# Side-chain substitutions in an antibody Fv against a halobacterial ABM domain

A lone phenylalanine stood out among the mostly charged and polar residues of the site, which spanned helices and an adjoining loop of an ABM domain-containing protein from Halobacteria.

Target sequence: MADVVLLKQRVEPGKTDQLREWMAELRSRRDEAVETLQHEGLYTEASFVESRADGTFLLTFLEAEDIDRAFEAYESSTHELDREHREVLDEVLADVQPERNIEVLAEVQPERNIELLYQVTNPERP

Starting Fv: VH: QVQLVQSGAEVKKPGASVKVSCKAFGYTFTSYLIHWVRQAPGQGLEWVGRISAKSGTTNYAQKFQGRVTMTRDTSISTAYMELSRLRSDDTAVYYCARALLFSPALDIWGQGTMVTVSS VL: DIQMTQSPSSVSASVGDRVTIACRASESVGKRLNWYQQRPGKAPQLLIYARDNLQSGVPSRFSGSGSGTDFTLTINSLQPEDFATYYCQQSFIFPFTFGGGTKLEIK

In silico complex, binder last:
Amino acid sequence: MADVVLLKQRVEPGKTDQLREWMAELRSRRDEAVETLQHEGLYTEASFVESRADGTFLLTFLEAEDIDRAFEAYESSTHELDREHREVLDEVLADVQPERNIEVLAEVQPERNIELLYQVTNPERP
Amino acid sequence: QVQLVQSGAEVKKPGASVKVSCKAFGYTFTSYLIHWVRQAPGQGLEWVGRISAKSGTTNYAQKFQGRVTMTRDTSISTAYMELSRLRSDDTAVYYCARALLFSPALDIWGQGTMVTVSS
Amino acid sequence: DIQMTQSPSSVSASVGDRVTIACRASESVGKRLNWYQQRPGKAPQLLIYARDNLQSGVPSRFSGSGSGTDFTLTINSLQPEDFATYYCQQSFIFPFTFGGGTKLEIK
């Protein structure tokens, strides 16, 4: 059975446009993104921005056979895309340590304030 | 209280191996990684490698690749570092220290284990 | 490997002085720069993580700043217990290398 997690990280005030520009860069470098996703053992990665009265948040959905191994592979990666990604997120996020809140998102309310920024799927997944 | 307690001092001859243990107390062992750092007498700190307590996955500094093996036993909350083919310049205090994966600062350190390599 | 260069290698100062210690990385490490204090005969202790976050229990006279390749540890109003060697460490790319250390001696 695949593991899933939804990560939530606060965006530093004034950094949302920089985050959007980086996500556009990721979309343009799809072949590299697929390489790193395969190396990390991820099946799916999707990133969203959520705008609320109390702040802006990066939400990241991950699907993998083993999420903890995927995290470890990402943090140890020397692939240029992953190095750049870590550097950008260090700059635009208020706290790099994510909250794992897959269950916390379920207040039943219409959400007009969540936007998909980026999505990649492993084409060789089972 | 949160602490890491290491095995006692070792005296070894060149060519031998040493295995240092690092037992965790007061926290969930599998929620952290264990790093190993050494310090030769009168010298600075040198990163040796790390192990995930949960998965057992390791990363080693290139200098030690092929000579170091890091392991753990989650049933007794203990990490190990084994260094083989010892040389006199491996004489050092070896520290274990913990970190979170995404915040990899070394927030709790063991007391250190002196390893002396002499002929 | 990312080389970490600390300066000065040693400094002597009086109680109450403001001391700064510099750390330079050979390539960008973003914010992933940590500072440790090591007293003679003791294990290092974390002072500052991720450039400017003060570890719990560390006095507020310690602070960190910088970005990318250039980082500074500042001690305001030096106290007698601050006699120690200070190390920076990058935690961006393996191996997680340390600076050469700065020995602070109090007159």

All structures, and all effects of substitutions on binding, were computed rather than measured. Numbering is sequential along each chain; antibody residues carry VH or VL, and unprefixed residues belong to the target.

Initially, VH L101 and VH F102 covered that phenylalanine, F71, while three CDR-H2 hydroxyl residues hydrogen-bonded to E72. VL lay mainly along the helix bearing R83, E87 and D90. Each round modified the parent sequence, meaning the best design so far.

## VL S28D and VL I93Y

Together, VL S28D and VL I93Y pushed predicted binding sharply downward. VL S28 had hydrogen-bonded to E87, and VL I93 had rested against R83, but the variant could not be placed reliably. Aspartate may have repelled E87, or the larger tyrosine may have fitted poorly.

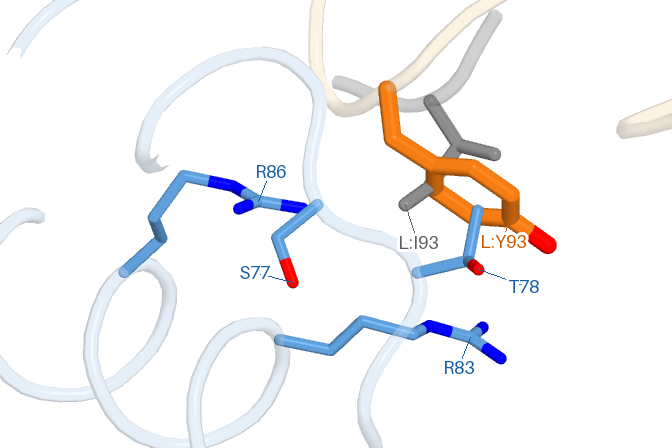
VL I93Y overlaid on the parent pose near S77, T78, R83 and R86, with the old side chain gray, the new orange and target residues blue. Dashes in these pictures mark polar contacts in a single prediction; the text counts only contacts that most of the models share.

## VH F102M and VL R32Y

Predicted affinity after VH F102M and VL R32Y was greatly reduced, and no dependable pose emerged. The VH F102 ring had contacted F71, Y74, E75, Q97 and P98, while VL R32 had formed salt bridges with E75 and D90. Losing either the flat aromatic surface or the positive charge could have been responsible.

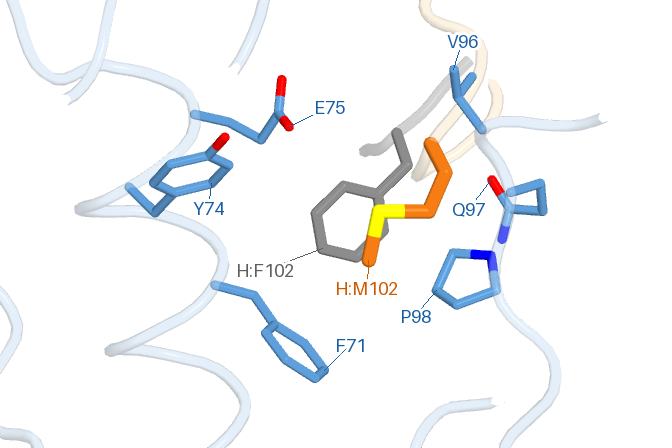
VH F102M overlaid on the parent pose beside F71, Y74, Q97 and P98.

## VH S103R and VL V29A

For the variant with VH S103R and VL V29A, modelled affinity improved. VH S103 had only grazed Q97, whereas arginine formed a salt bridge with D95 in the target loop. VL position 29 made no steady contact in either form, although VL R51 gained a salt bridge with E91. Neither substitution could be credited alone, and both entered the parent sequence.

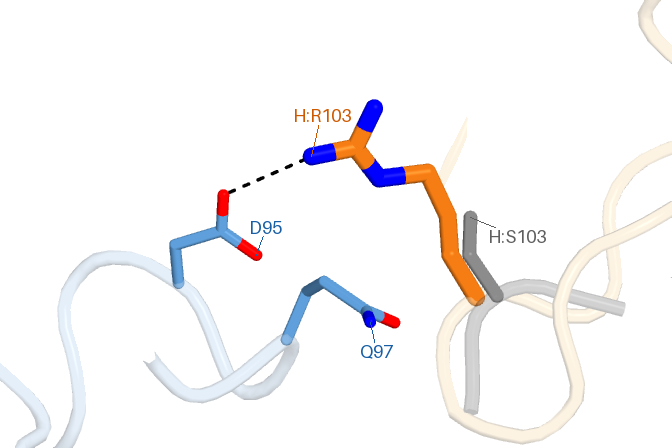
VH S103R beside D95 and Q97.

## VH K54R, VL S28D and VL R51G

In silico, VH K54R, VL S28D and VL R51G looked like a major downgrade. The original residues had made polar contacts with D68, E87 and E91, respectively; the variant's placement was uncertain. Removing a positive charge while adding a negative one probably suited this acidic surface poorly.

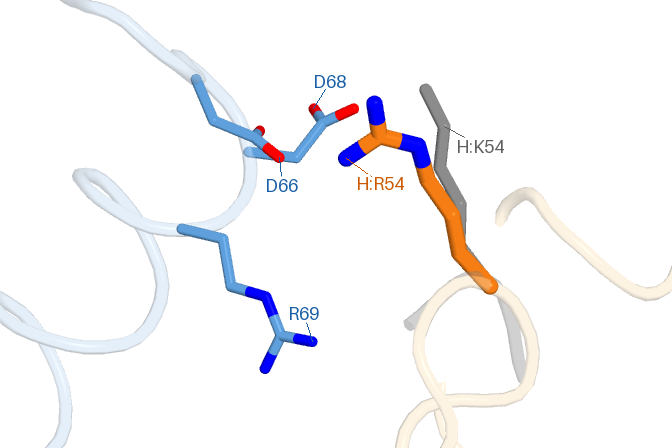
VH K54R overlaid on the parent pose near D66, D68 and R69.

## VH S55T and VH P104N

VH S55T and VH P104N left predicted binding essentially where it was. Threonine kept the hydrogen bond to E72, packed against R69 and E72, and added a backbone hydrogen bond with R69. Asparagine bonded to E75, where proline had made no steady contact, and VH R50 also paired with E75. However, the salt bridges from VH R103 to D95 and VL R32 to E75 disappeared, perhaps offsetting these gains. The parent sequence was retained.

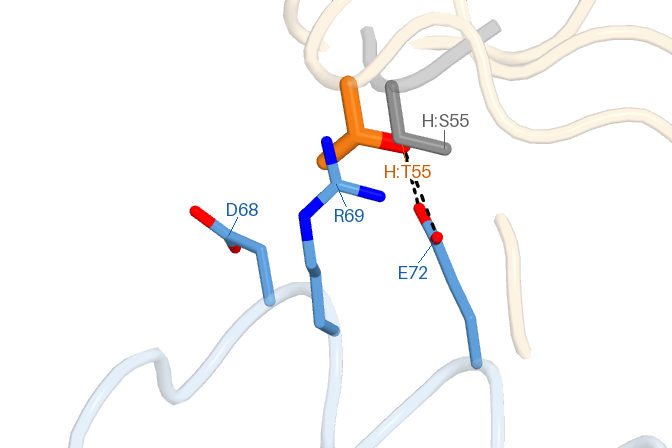
VH S55T beside D68, R69 and E72.

## VL G30H, VL R32N and VL R51H

Computed affinity after VL G30H, VL R32N and VL R51H was much lower, with no convincing complex. The arginines had paired with E75, D90 and E91, and their largely neutral replacements probably could not do likewise. Histidine also added bulk where glycine had brushed E87.

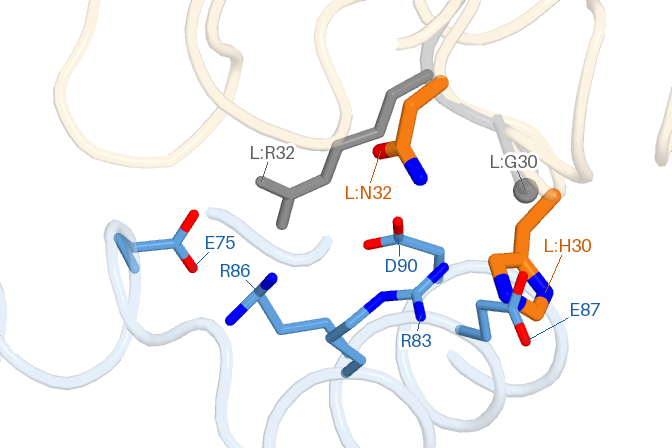
VL R32N and VL G30H overlaid on the parent pose near E75, R86, E87 and D90.

## VH S55R, VL R32K and VL F92P

With VH S55R, VL R32K and VL F92P, predicted affinity declined steeply. VL F92 had lain across R83, R86 and E87, a surface proline could hardly cover. Lysine preserved the charge facing E75 and D90 but not arginine's geometry, and VH S55R replaced a small partner of E72 with a long one. Without a reliable pose, these explanations remained tentative.

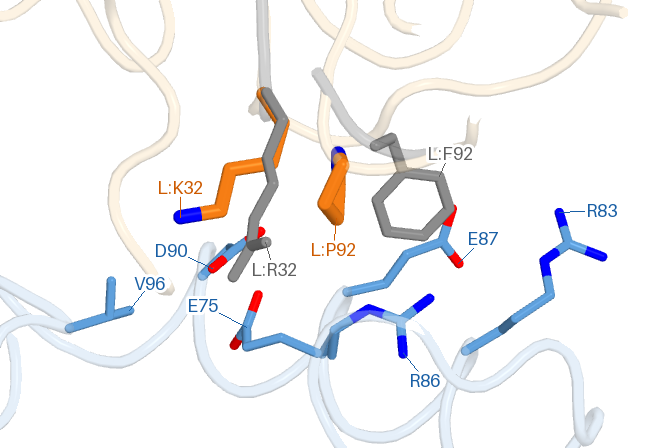
VL R32K and VL F92P overlaid on the parent pose near E75, R83, R86, E87 and D90.

## VH S52K, VL G30T and VL F94I

Assessed computationally, VH S52K, VL G30T and VL F94I appeared far worse, and the binding orientation was unresolved. VH S52 had bonded to E72, where lysine may have been too long despite its complementary charge. The variant also lost the ring against S76 and added a branched side chain near E87.

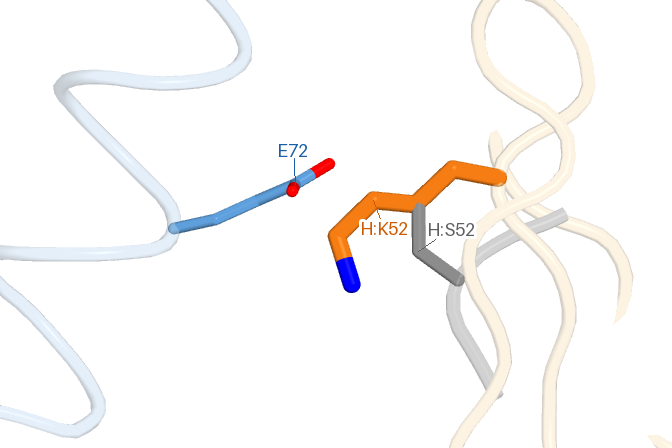
VH S52K beside E72.

## VH R103S and VH L106F

VH R103S and VH L106F moved predicted binding in neither direction. Serine gave up the D95 salt bridge and merely skimmed E75, V96 and Q97, while VH position 106 had no stable contact before or after. The bridge therefore seemed dispensable, unless phenylalanine compensated indirectly. The parent sequence stood.

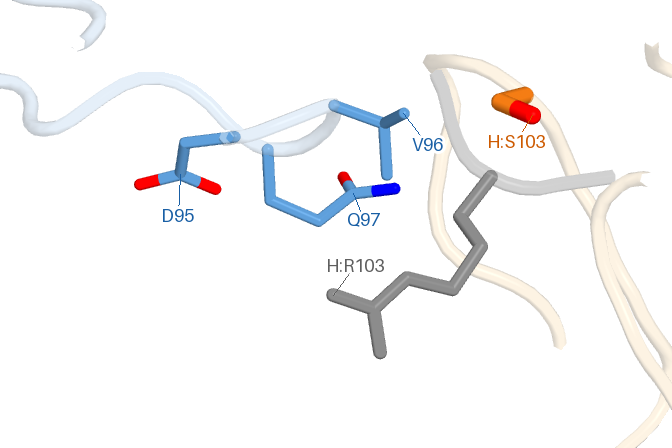
VH R103S beside D95, V96 and Q97.

## VH L100S, VH L101H and VL G30R

Expected affinity after VH L100S, VH L101H and VL G30R was severely reduced, and no trustworthy pose remained. VH L100 had packed against Q97, and VH L101 against F71, E72 and E75. Polar replacements plausibly weakened this central patch, although arginine near E87 may also have interfered.

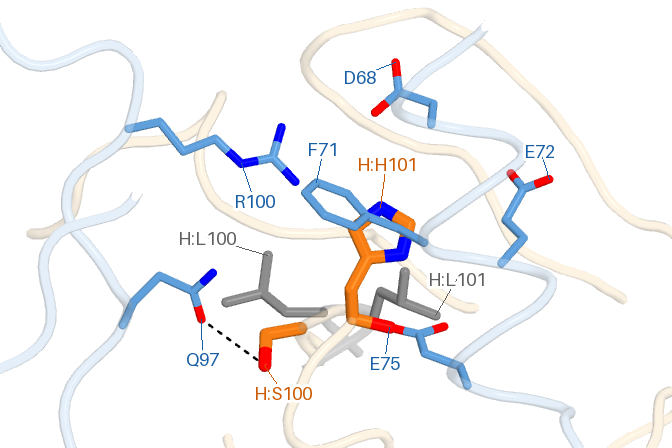
VH L101H and VH L100S near F71, E72, E75 and Q97.

## VH R103T, VL F92N and VL F94K

For the variant with VH R103T, VL F92N and VL F94K, modelled affinity fell sharply, leaving the complex poorly defined. Because losing the D95 bridge had been tolerated earlier, the likelier cause was removal of the CDR-L3 rings that had covered S76, R83, R86 and E87.

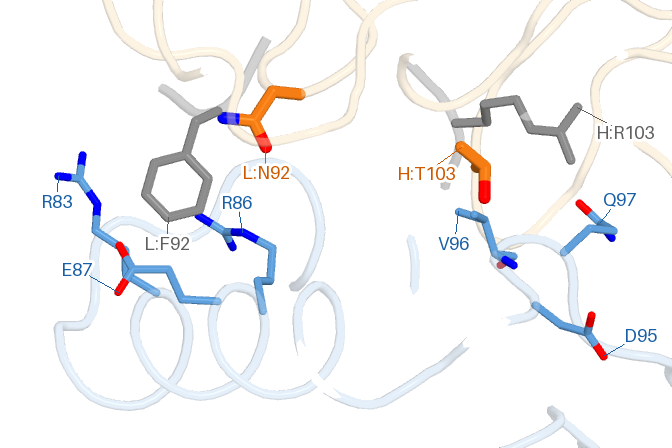
VH R103T and VL F92N near R83, R86, E87, D95 and Q97.

## VH S55T, VH R103S and VL S28T

In silico, VH S55T, VH R103S and VL S28T looked like an upgrade. VH T55 again preserved the E72 hydrogen bond while adding packing and a backbone bond with R69. The other substitutions exchanged the D95 bridge and the E87 hydrogen bond for glancing contacts. The extra methyl group of VH T55 may have helped, but it was never tested alone and had brought no net gain alongside VH P104N. All three substitutions passed into the parent sequence.

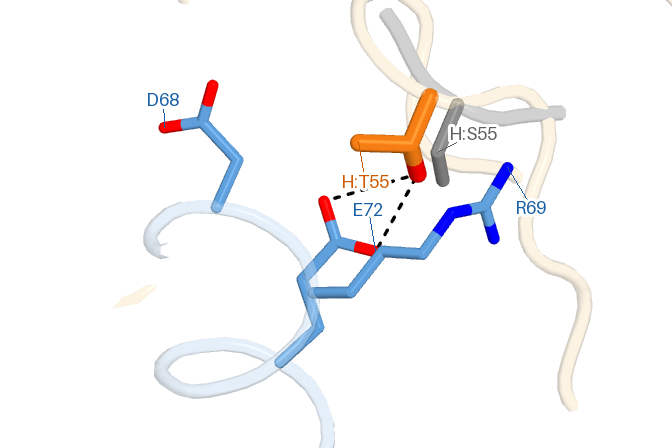
VH S55T with D68, R69 and E72.

## VH T57I, VH P104N and VL G30S

VH T57I, VH P104N and VL G30S pushed predicted binding upward. Isoleucine replaced hydrogen bonds to R69 and E72 with packing, presumably against their aliphatic stems. Asparagine bonded to E75, and serine bonded to D90 where glycine had scarcely reached E87.

As in the earlier round containing VH P104N, VH R50 paired with E75, and backbone hydrogen bonds linked VH position 103 to Q97 and VL K31 to L93. This suggested that replacing proline let CDR-H3 settle differently. VH L101 and VH F102 lost contact with E75, which thus exchanged nonpolar neighbours for polar ones. The three substitutions shared the credit and joined the parent sequence.

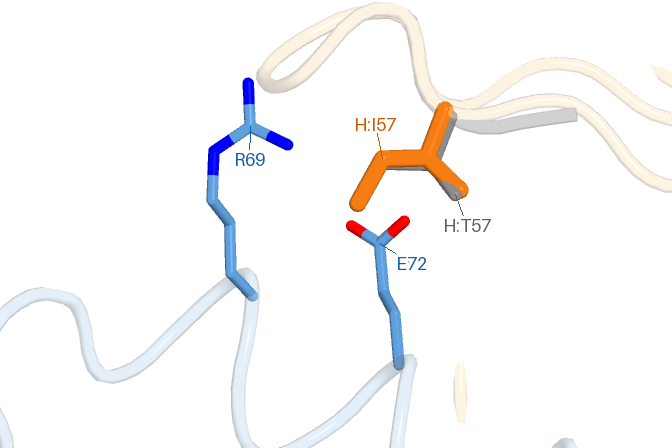
VH T57I beside R69 and E72.

## VH S52L, VL K31L and VL F92H

Predicted affinity after VH S52L, VL K31L and VL F92H was greatly reduced. The original residues had engaged E72, D90 and L93, and the R83 helix. The Fv now adopted a different pose, with VL L31 against R27, L116 and L117, VH L52 brushing L105, and VL H92 grazing the stretch around R112. Losing several anchors together probably disfavored the original site.

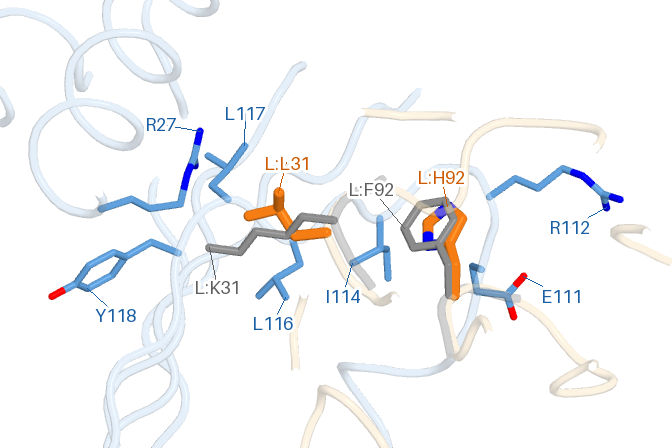
VL K31L and VL F92H near R27, R112, L116 and L117, with the parent binder overlaid on the new pose.

## VH R50N, VH L100S and VH F102Y

With VH R50N, VH L100S and VH F102Y, computed affinity declined heavily. Asparagine lost the E75 salt bridge, serine lost the Q97 packing, and tyrosine lay against Q97 and P98 but no longer F71. Hydrogen bonds from VH S103, VH N104 and VL K31 also vanished, suggesting that these contacts depended on one another.

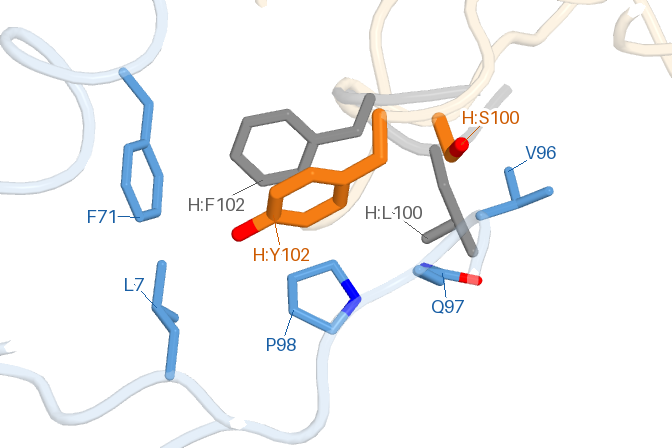
VH F102Y and VH L100S near F71, V96, Q97 and P98.

## VH I57Y, VL R32Y and VL F94D

When modelled, VH I57Y, VL R32Y and VL F94D amounted to a large downgrade, without a credible pose. Tyrosine may have crowded R69 and E72 at VH position 57, and could not maintain the D90 salt bridge at VL position 32. Aspartate replaced the ring on S76 with a negative charge near an already acidic surface.

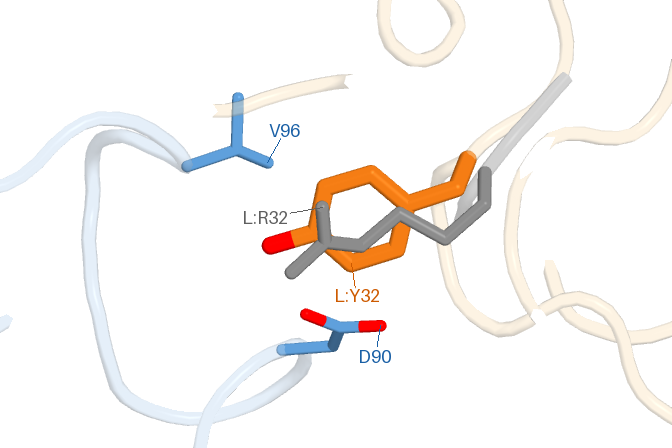
VL R32Y overlaid on the parent pose beside D90 and V96.

## The resulting design and the target's preferences

The best design came from round 13 and was predicted to bind far better than the start. It carried VH S55T, VH T57I, VH P104N, VL S28T, VL V29A and VL G30S, with VH position 103 back at serine.

Final Fv: VH: QVQLVQSGAEVKKPGASVKVSCKAFGYTFTSYLIHWVRQAPGQGLEWVGRISAKTGITNYAQKFQGRVTMTRDTSISTAYMELSRLRSDDTAVYYCARALLFSNALDIWGQGTMVTVSS VL: DIQMTQSPSSVSASVGDRVTIACRASETASKRLNWYQQRPGKAPQLLIYARDNLQSGVPSRFSGSGSGTDFTLTINSLQPEDFATYYCQQSFIFPFTFGGGTKLEIK

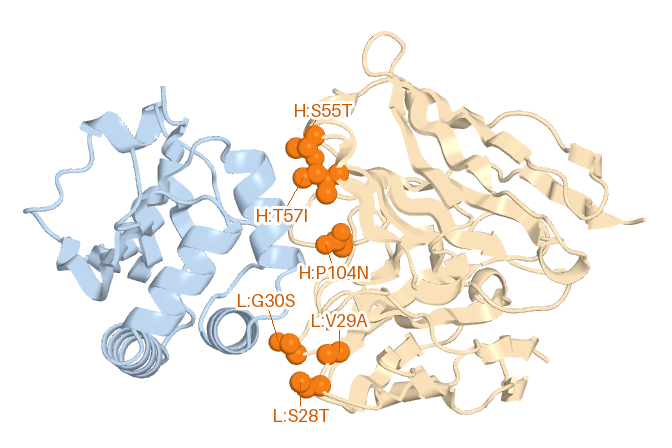
The final complex, with the target pale blue, the binder pale orange and side chains differing from the start as orange spheres.

The predictions favored a hydrophobic centre, with VH L100, VH L101 and VH F102 covering F71, Q97 and P98, flanked by aromatic VL F92 on the R83 helix and VL F94 on S76. Around it, they favored compact hydrogen-bonding side chains facing carboxylates: VH S52 and VH T55 at E72, VH N104 at E75, and VL S30 at D90. Nonpolar VH I57 packed alongside. Salt bridges joined VH R50 to E75, VH K54 to D68, VL R32 to D90 and VL E27 to R83, whereas one to D95 appeared optional.

Because substitutions always came in groups, individual liabilities remained inferences. Nevertheless, the predictions argued against replacing VL R32, altering the contacting phenylalanines, making VH L100 or VH L101 polar, enlarging VH S52, or introducing aspartate at VL positions 28 and 94.